The surface this nanobody covers is mostly one face of a helix, hydrophobic in the middle and rich in charged side chains toward the ends. It belongs to a TetR family transcriptional regulator from Thermaceae.

Target sequence: MVTTTRDRILEEAAKLFTEKGYEATSVQDLAQALGLSKAALYHHFGSKEEILYEISLLALKGLVAAGEKALEVADPKEALRRFMEAHARYFEENYPFFVTMLQGIKSLSPENRLKTIALRDRHEENLRAILRRGVEQGVFREVDVALAGRAVLSMLNWMIRWFRPDGPMRAEEVARAYHDLILRGLERGSA

Starting nanobody: EVKLVESGGGLVQPGGSLRLSCAASGFTSSINVRGWYRQTPGKQRDLVADIKKHGRTDYGDSVKGRFTISRDNTKNTVYLQMNSLKPEDTAVYYCAAAVLTDTFEVYWGQGTQVTVSS

Computed backbone of the complex, before any changes:
Amino acid sequence: MVTTTRDRILEEAAKLFTEKGYEATSVQDLAQALGLSKAALYHHFGSKEEILYEISLLALKGLVAAGEKALEVADPKEALRRFMEAHARYFEENYPFFVTMLQGIKSLSPENRLKTIALRDRHEENLRAILRRGVEQGVFREVDVALAGRAVLSMLNWMIRWFRPDGPMRAEEVARAYHDLILRGLERGSA
Amino acid sequence: EVKLVESGGGLVQPGGSLRLSCAASGFTSSINVRGWYRQTPGKQRDLVADIKKHGRTDYGDSVKGRFTISRDNTKNTVYLQMNSLKPEDTAVYYCAAAVLTDTFEVYWGQGTQVTVSS
Repeated sequence: MVTTTRDRILEEAAKLFTEKGYEATSVQDLAQALGLSKAALYHHFGSKEEILYEISLLALKGLVAAGEKALEVADPKEALRRFMEAHARYFEENYPFFVTMLQGIKSLSPENRLKTIALRDRHEENLRAILRRGVEQGVFREVDVALAGRAVLSMLNWMIRWFRPDGPMRAEEVARAYHDLILRGLERGSA
Repeated sequence: EVKLVESGGGLVQPGGSLRLSCAASGFTSSINVRGWYRQTPGKQRDLVADIKKHGRTDYGDSVKGRFTISRDNTKNTVYLQMNSLKPEDTAVYYCAAAVLTDTFEVYWGQGTQVTVSS
């Protein structure tokens, strides 16, 4: 990982936004936490909204990349497990960025919000591709792929509301349990 | 040349209906998100509705239940059906398209005026 001043700003901003909320965190708060002047901080980012956008972009690009690796897995049951575990692992490993992104979307400018929505849609598209392939191969029963994908992502995304990084379970373990639960509803019965 | 053309705006009584259309042309890549935003003077553009490539829709809180976004992929057109219109819906309505390439591209139409007056 590159440890530039820009990276440090993004990391500290994500932590403060998660702790205080985006609107409640000032540029001065960020400067103080980093030991930088406001002028030095503005040299790297033109606005607080730009910082939010860059955090959101990094979170989403990494999430999409993590989920895309599951598309390489031939067995749809395994691909689904890998996708769900990769999503959950990324969420836990990048908790302040992910929390900031999910809670900050409404604070983005219209243009930046549209860009983040397009990336979120790509992530959902990748999940739908796994589910569709499983239906086509007869591994999964005939299901509404759009609705099933929405259910899976809803379960994973809702972890922001209850999951504690310092708790007894790893996010990947939660995803594995969710996968087992969902798979009972998706699998074609052996007859 | 990429182009988004809105139509269907106009003057309508409170409680009335309008249907907006947005035809897209010149796109070489598939469009990931299509949507409608609206703007009143002195304010930012607000989300009205969007539709993702896979058909999932989202709505702004103030229009949910009254407005419906839909599309016709054969005509490369998205629609906004606006029912139970209120004076607060008066705005310039813009259609938008987001294309996910190596660079992000967001396109806007010229806007169409919707006026709801008592």

Every structure and binding effect described here is computed, not measured. Residues are numbered sequentially along each chain, without an antibody numbering scheme. Each mutant is made from and compared with the working design, the best one so far.

Q: What happens with leucine in place of Val33, a CDR1 residue that rests on the target's Ile117 and Ala118?

A: The mutant ranks far worse, and Val33 stays. No reliable bound arrangement emerges, so any reason is an inference. Leucine is longer than valine and branches farther from the backbone, which may spoil a close fit against the helix.

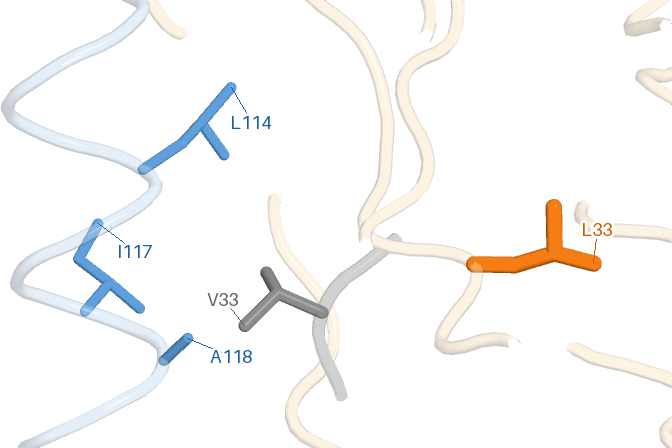
Leucine (orange) in place of Val33 (gray), overlaid on the earlier design's pose, with target Leu114, Ile117 and Ala118 in blue. Here and below, any dashes link polar atoms that lie close in one sampled model; the description keeps to bonds found in a majority of the models.

Q: Phe104 in CDR3 lies against the target's Leu57, Lys61, Lys115 and Leu119. How does valine in place of Phe104 fare?

A: It outperforms the starting nanobody in silico and becomes the working design. Valine keeps target Lys115 and Leu119 but no longer reaches Leu57 or Lys61, and the binder's Arg56 stops packing against target Arg150. Lost contacts do not explain a gain, though a less bulky hydrophobic side chain may let the loop settle more easily.

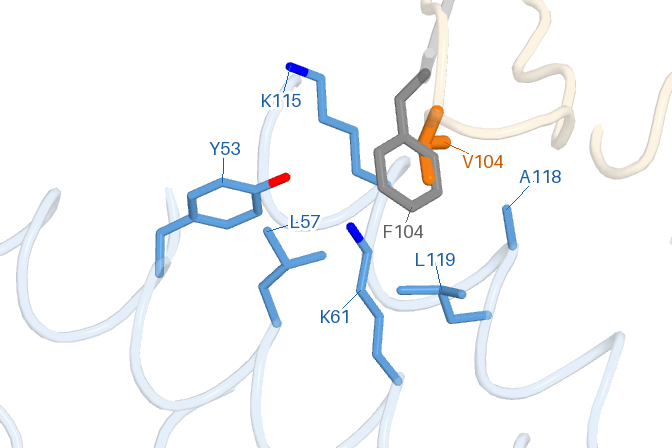
Valine in place of Phe104, with target Leu57, Lys61, Lys115 and Leu119.

Q: What about glutamine in place of Val104, which touches target Lys115 and Leu119?

A: This is predicted to be severely damaging, so valine is retained. The mutant cannot be placed on the target with confidence. A polar amide is probably a poor partner for a leucine and the hydrocarbon stem of a lysine, which offer no hydrogen bonds to replace those it makes with water.

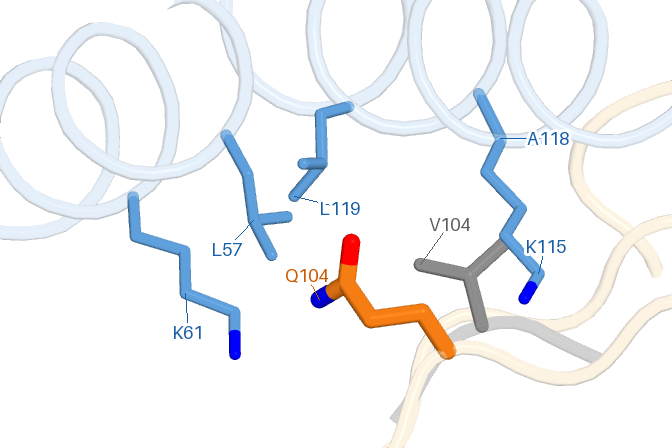
Glutamine in place of Val104, with target Leu57, Lys115, Ala118 and Leu119.

Q: And methionine in place of Val104, beside the same target Lys115 and Leu119?

A: The mutation is predicted to be tolerated, with no clear gain, and Val104 stays. Methionine keeps those contacts and adds target Leu57, while the binder's Arg56 and Leu100 pick up target Arg150 and Ala118, respectively. The position seems to favor a nonaromatic hydrophobic side chain, with some freedom in length.

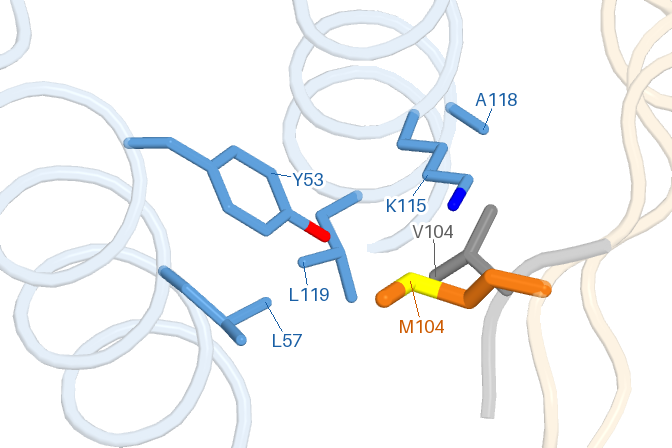
Methionine in place of Val104, with target Tyr53, Leu57, Lys115 and Leu119.

Q: Ala96 in CDR3 only grazes the target's Leu114. What does aspartate in place of Ala96 do?

A: The mutant is expected to be a much weaker binder and is set aside. It yields no trustworthy complex. Aspartate may bury an unpaired charge beside the target's leucine or disturb the base of CDR3. A residue that makes little contact is not necessarily free to change.

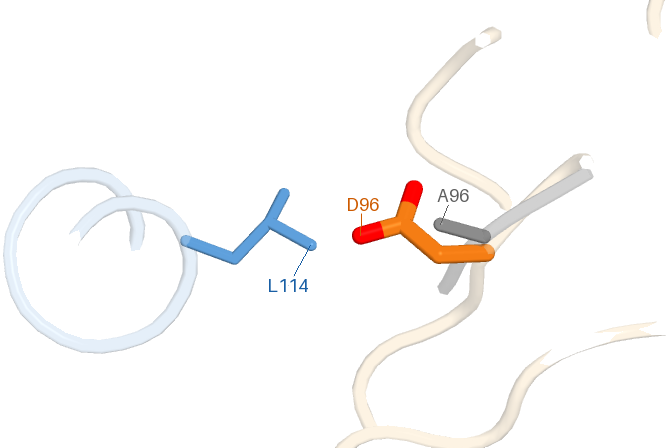
Aspartate in place of Ala96, overlaid on the earlier design's pose, with target Leu114.

Q: In the working design, Val33 meets target Leu114, Ile117 and Ala118. How does threonine in place of Val33 compare?

A: It underperforms by a wide margin in silico, and valine remains. How this mutant would sit on the target is uncertain. Threonine has nearly the shape of valine but swaps a methyl for a hydroxyl, which suggests that this patch needs a nonpolar partner as well as a good fit.

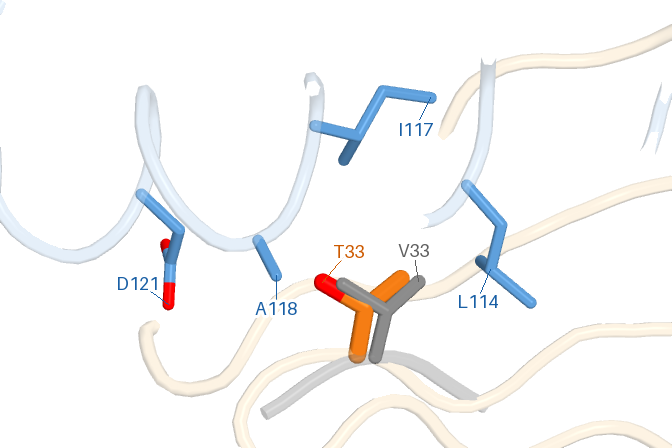
Threonine in place of Val33, with target Leu114, Ile117, Ala118 and Asp121.

Q: Asn32 in CDR1 brushes the target's Ala118 and Asp121. What comes of threonine in place of Asn32?

A: The mutant ranks worse and is not kept. Threonine packs more fully against the same target residues, so the contacts do not account for the loss. A short, branched, neutral side chain may have little to offer the acidic surface nearby.

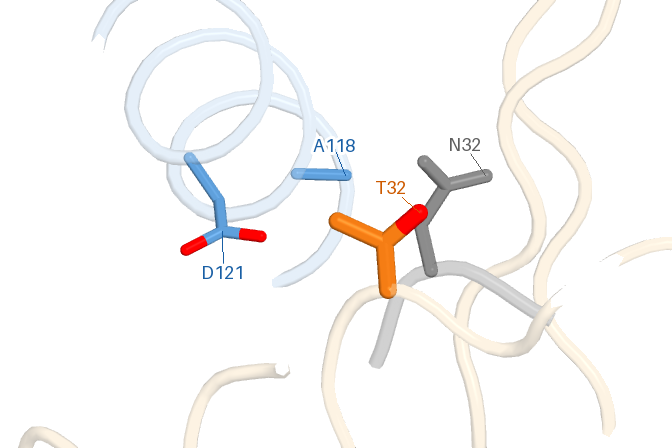
Threonine in place of Asn32, with target Ala118 and Asp121.

Q: What is the effect of tryptophan in place of Val33, which sits against target Leu114, Ile117 and Ala118?

A: It is expected to reduce affinity sharply, and the working design is unchanged. The modelling settles on no convincing binding mode. Tryptophan is hydrophobic, but its large ring system probably cannot fit where valine does without pushing the helix away.

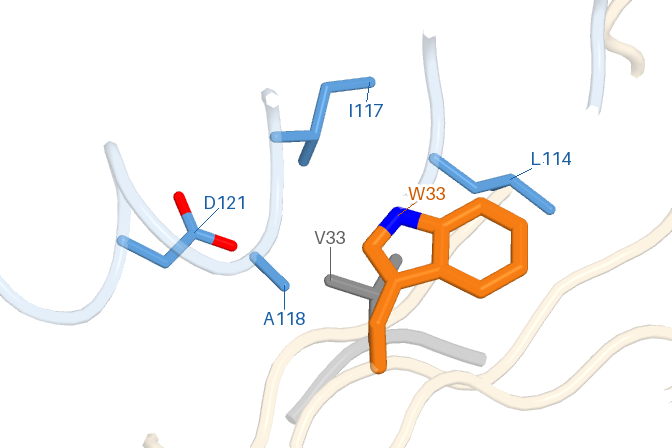
Tryptophan in place of Val33, with target Leu114, Ile117, Ala118 and Asp121.

Q: Lys52 in CDR2 leans on the target's Asp121. Does tyrosine in place of Lys52 change anything?

A: The two designs rank about equally, so Lys52 stays. Tyrosine maintains the contact with target Asp121 and also reaches Ile117. The lysine makes no salt bridge in the model, which may be why its charge can be traded for an aromatic ring.

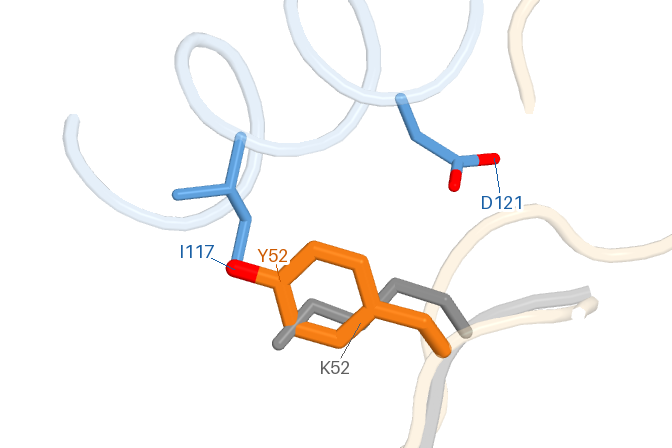
Tyrosine in place of Lys52, with target Ile117 and Asp121.

Q: How does the binder respond to arginine in place of Asn32, which is in faint contact with target Ala118 and Asp121?

A: The mutation is predicted to be advantageous and is carried forward. Arginine lies along target Ala118, Asp121 and Arg122 and forms salt bridges with Asp121 and Glu125. The binder's His54 also gains a hydrogen bond to target Asp121 while losing its packing against Glu125. Pairing with the acidic residues probably outweighs repulsion from the target's nearby Arg122.

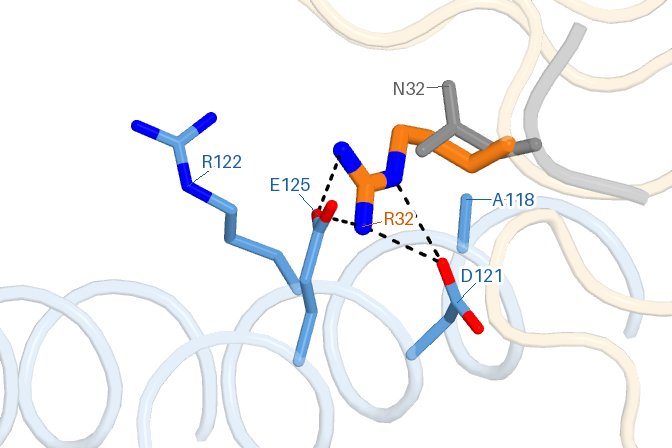
Arginine in place of Asn32, with target Ala118, Asp121, Arg122 and Glu125.

Q: His54 in CDR2 contacts target Asp121, Glu124 and Arg128, hydrogen bonding to the acids and, through its backbone, to the arginine. What happens with leucine in place of His54?

A: This mutant is expected to be a stronger binder and becomes the working design. The hydrogen bonds disappear, and leucine nestles against target Asp121, Glu124, Glu125 and Arg128. Charged side chains have hydrocarbon stems, and covering them may be worth more than exposed hydrogen bonds that compete with water.

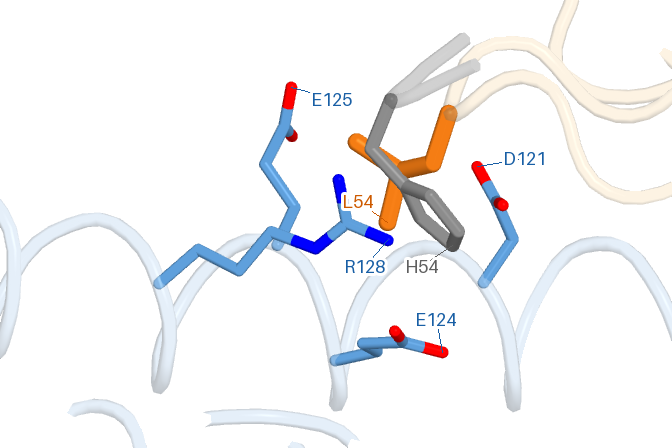
Leucine in place of His54, with target Asp121, Glu124, Glu125 and Arg128.

Q: The binder's Arg32 forms salt bridges with target Asp121 and Glu125 and a hydrogen bond to the Asp121 backbone. What about tyrosine in place of Arg32?

A: It underperforms in silico, and arginine is kept. Tyrosine covers target Ala118, Asp121, Arg122 and Glu125 and hydrogen bonds to Glu125. The binder's Lys53 and Leu100 add packing against target Glu125 and Ala118, respectively. These contacts apparently fall short of replacing the salt bridges and backbone bond.

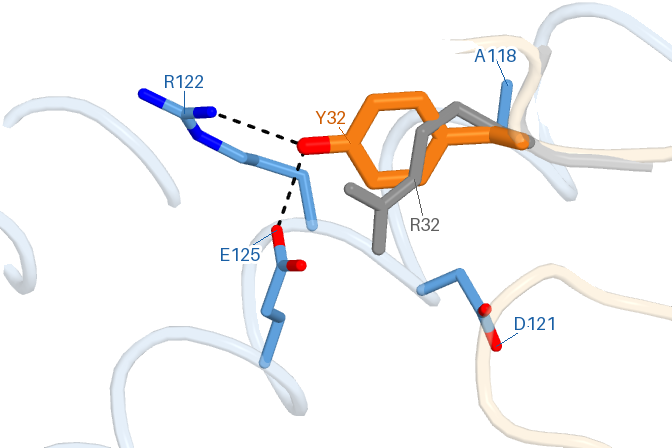
Tyrosine in place of Arg32, with target Ala118, Asp121, Arg122 and Glu125.

Q: Asparagine in place of Arg32 restores the starting residue where the binder now pairs with target Asp121 and Glu125. How does it rank?

A: It ranks far worse, so Arg32 remains. Asparagine touches only target Ala118, although the binder's Lys53 gains packing against target Glu125 and its Arg56 a salt bridge with target Asp121. Arginine's reach and charge seem to matter with Leu54 present too.

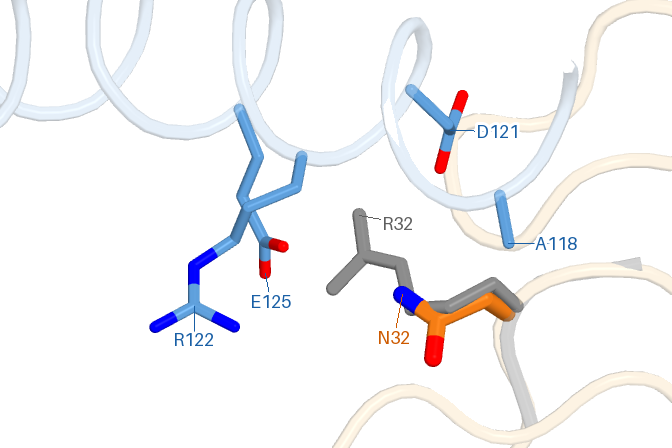
Asparagine in place of Arg32, with target Ala118, Asp121, Arg122 and Glu125.

Q: What does phenylalanine in place of Val33 do at the patch formed by target Leu114, Ile117 and Ala118?

A: It is predicted to be highly damaging and is dropped. There is no dependable model of the complex to inspect. As with tryptophan, a rigid ring probably takes more room than this site allows.

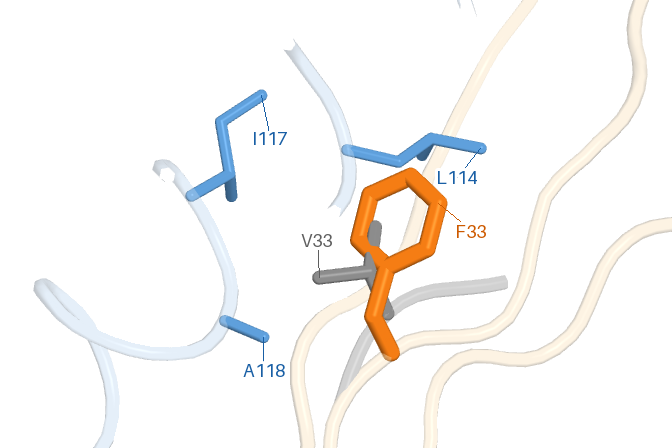
Phenylalanine in place of Val33, with target Leu114, Ile117 and Ala118.

Q: Arg56 in CDR2 forms a salt bridge with target Glu124, but lies near the like charges of Arg128 and Arg150 and touches the latter. What follows from glutamate in place of Arg56?

A: The charge reversal leaves predicted affinity about the same, and Arg56 stays. Glutamate forms a salt bridge with target Arg150 but sits near the negative Glu124. On this mixed surface, either charge seems to meet a similar balance of attraction and repulsion.

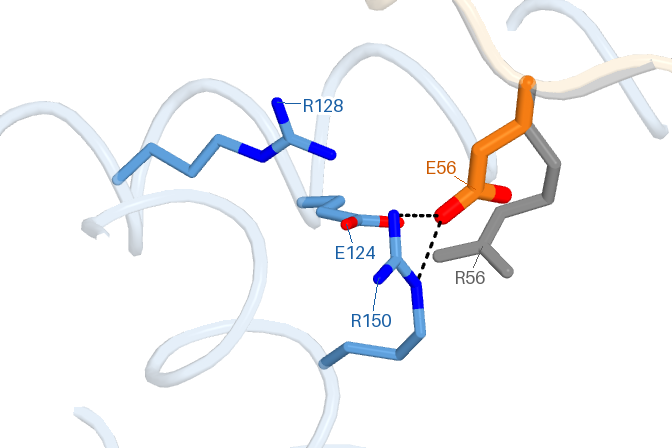
Glutamate in place of Arg56, with target Glu124, Arg128 and Arg150.

Q: Leu100 in CDR3 rests against target Leu119 and Arg122. How does phenylalanine in place of Leu100 fare?

A: A weaker binder is expected, so leucine is retained. Phenylalanine touches the same target residues, leaving the loss unexplained by contacts. Its flat ring may simply match the surface less well.

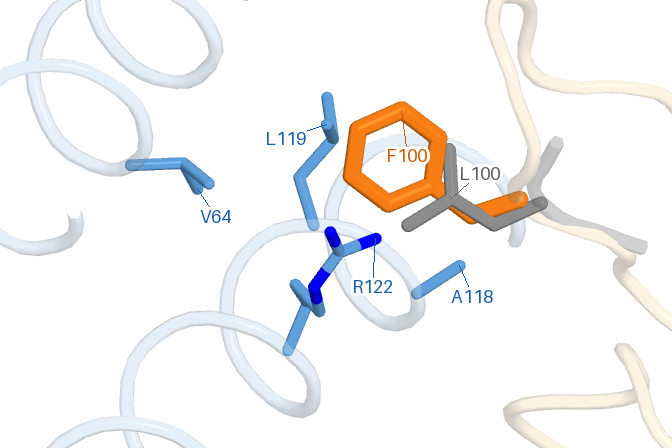
Phenylalanine in place of Leu100, with target Val64, Ala118, Leu119 and Arg122.

Q: What happens with isoleucine in place of Val33, the binder's contact with target Leu114, Ile117 and Ala118?

A: The mutation is expected to reduce affinity greatly, and Val33 stays. Isoleucine keeps target Leu114 and Ile117 but loses Ala118, and the binder's Arg56 no longer packs against target Arg150. Isoleucine shares valine's branching and nonpolar character, so even one extra carbon appears to upset the fit.

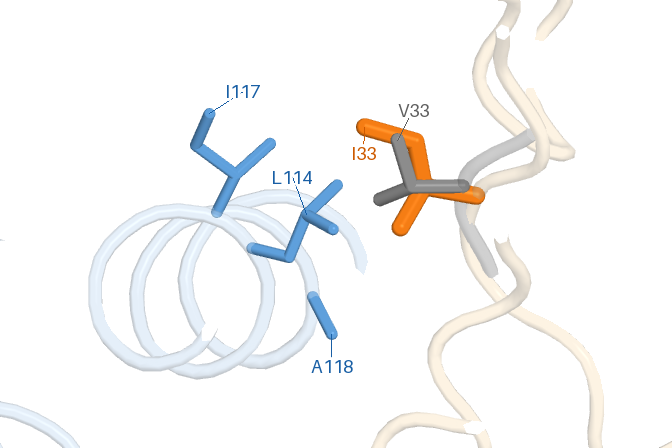
Isoleucine in place of Val33, with target Leu114, Ile117 and Ala118.

The best design overall carries arginine in place of Asn32, leucine in place of His54 and valine in place of Phe104. It ranks far better than the starting nanobody, and its interface is predicted with confidence.

Final nanobody: EVKLVESGGGLVQPGGSLRLSCAASGFTSSIRVRGWYRQTPGKQRDLVADIKKLGRTDYGDSVKGRFTISRDNTKNTVYLQMNSLKPEDTAVYYCAAAVLTDTVEVYWGQGTQVTVSS

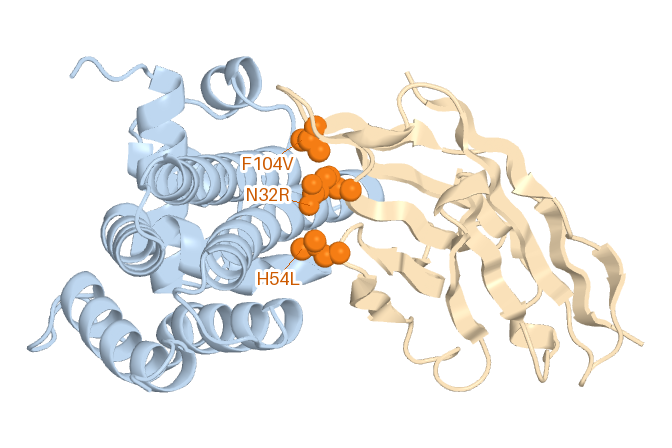
The whole final complex, with the target pale blue, the binder pale orange and the binder's changed side chains, Arg32, Leu54 and Val104, as orange spheres.

The predictions favor a binder that fits closely over the target's Leu114, Ile117 and Ala118. Binder position 33 calls for valine, since every larger or more polar substitute tried ranks far worse. The binder's Tyr37, Ala98, Val106 and Trp108 also gather around target Leu114, though they are not varied here. Near target Lys115 and Leu119, the preference is for nonaromatic hydrophobic side chains: valine or methionine at binder position 104, and leucine at 100.

Along the charged stretch of the helix, the predictions favor arginine at binder position 32 to pair with target Asp121 and Glu125, and leucine at 54 to lie across the charged side chains. The binder's Lys53 also pairs with target Glu125. Binder positions 52 and 56 are more forgiving, accepting tyrosine and glutamate, respectively. The things to avoid in the binder are added bulk or polarity at 33, aspartate at 96, glutamine at 104, phenylalanine at 100 or 104, and loss of the long, positive side chain at 32.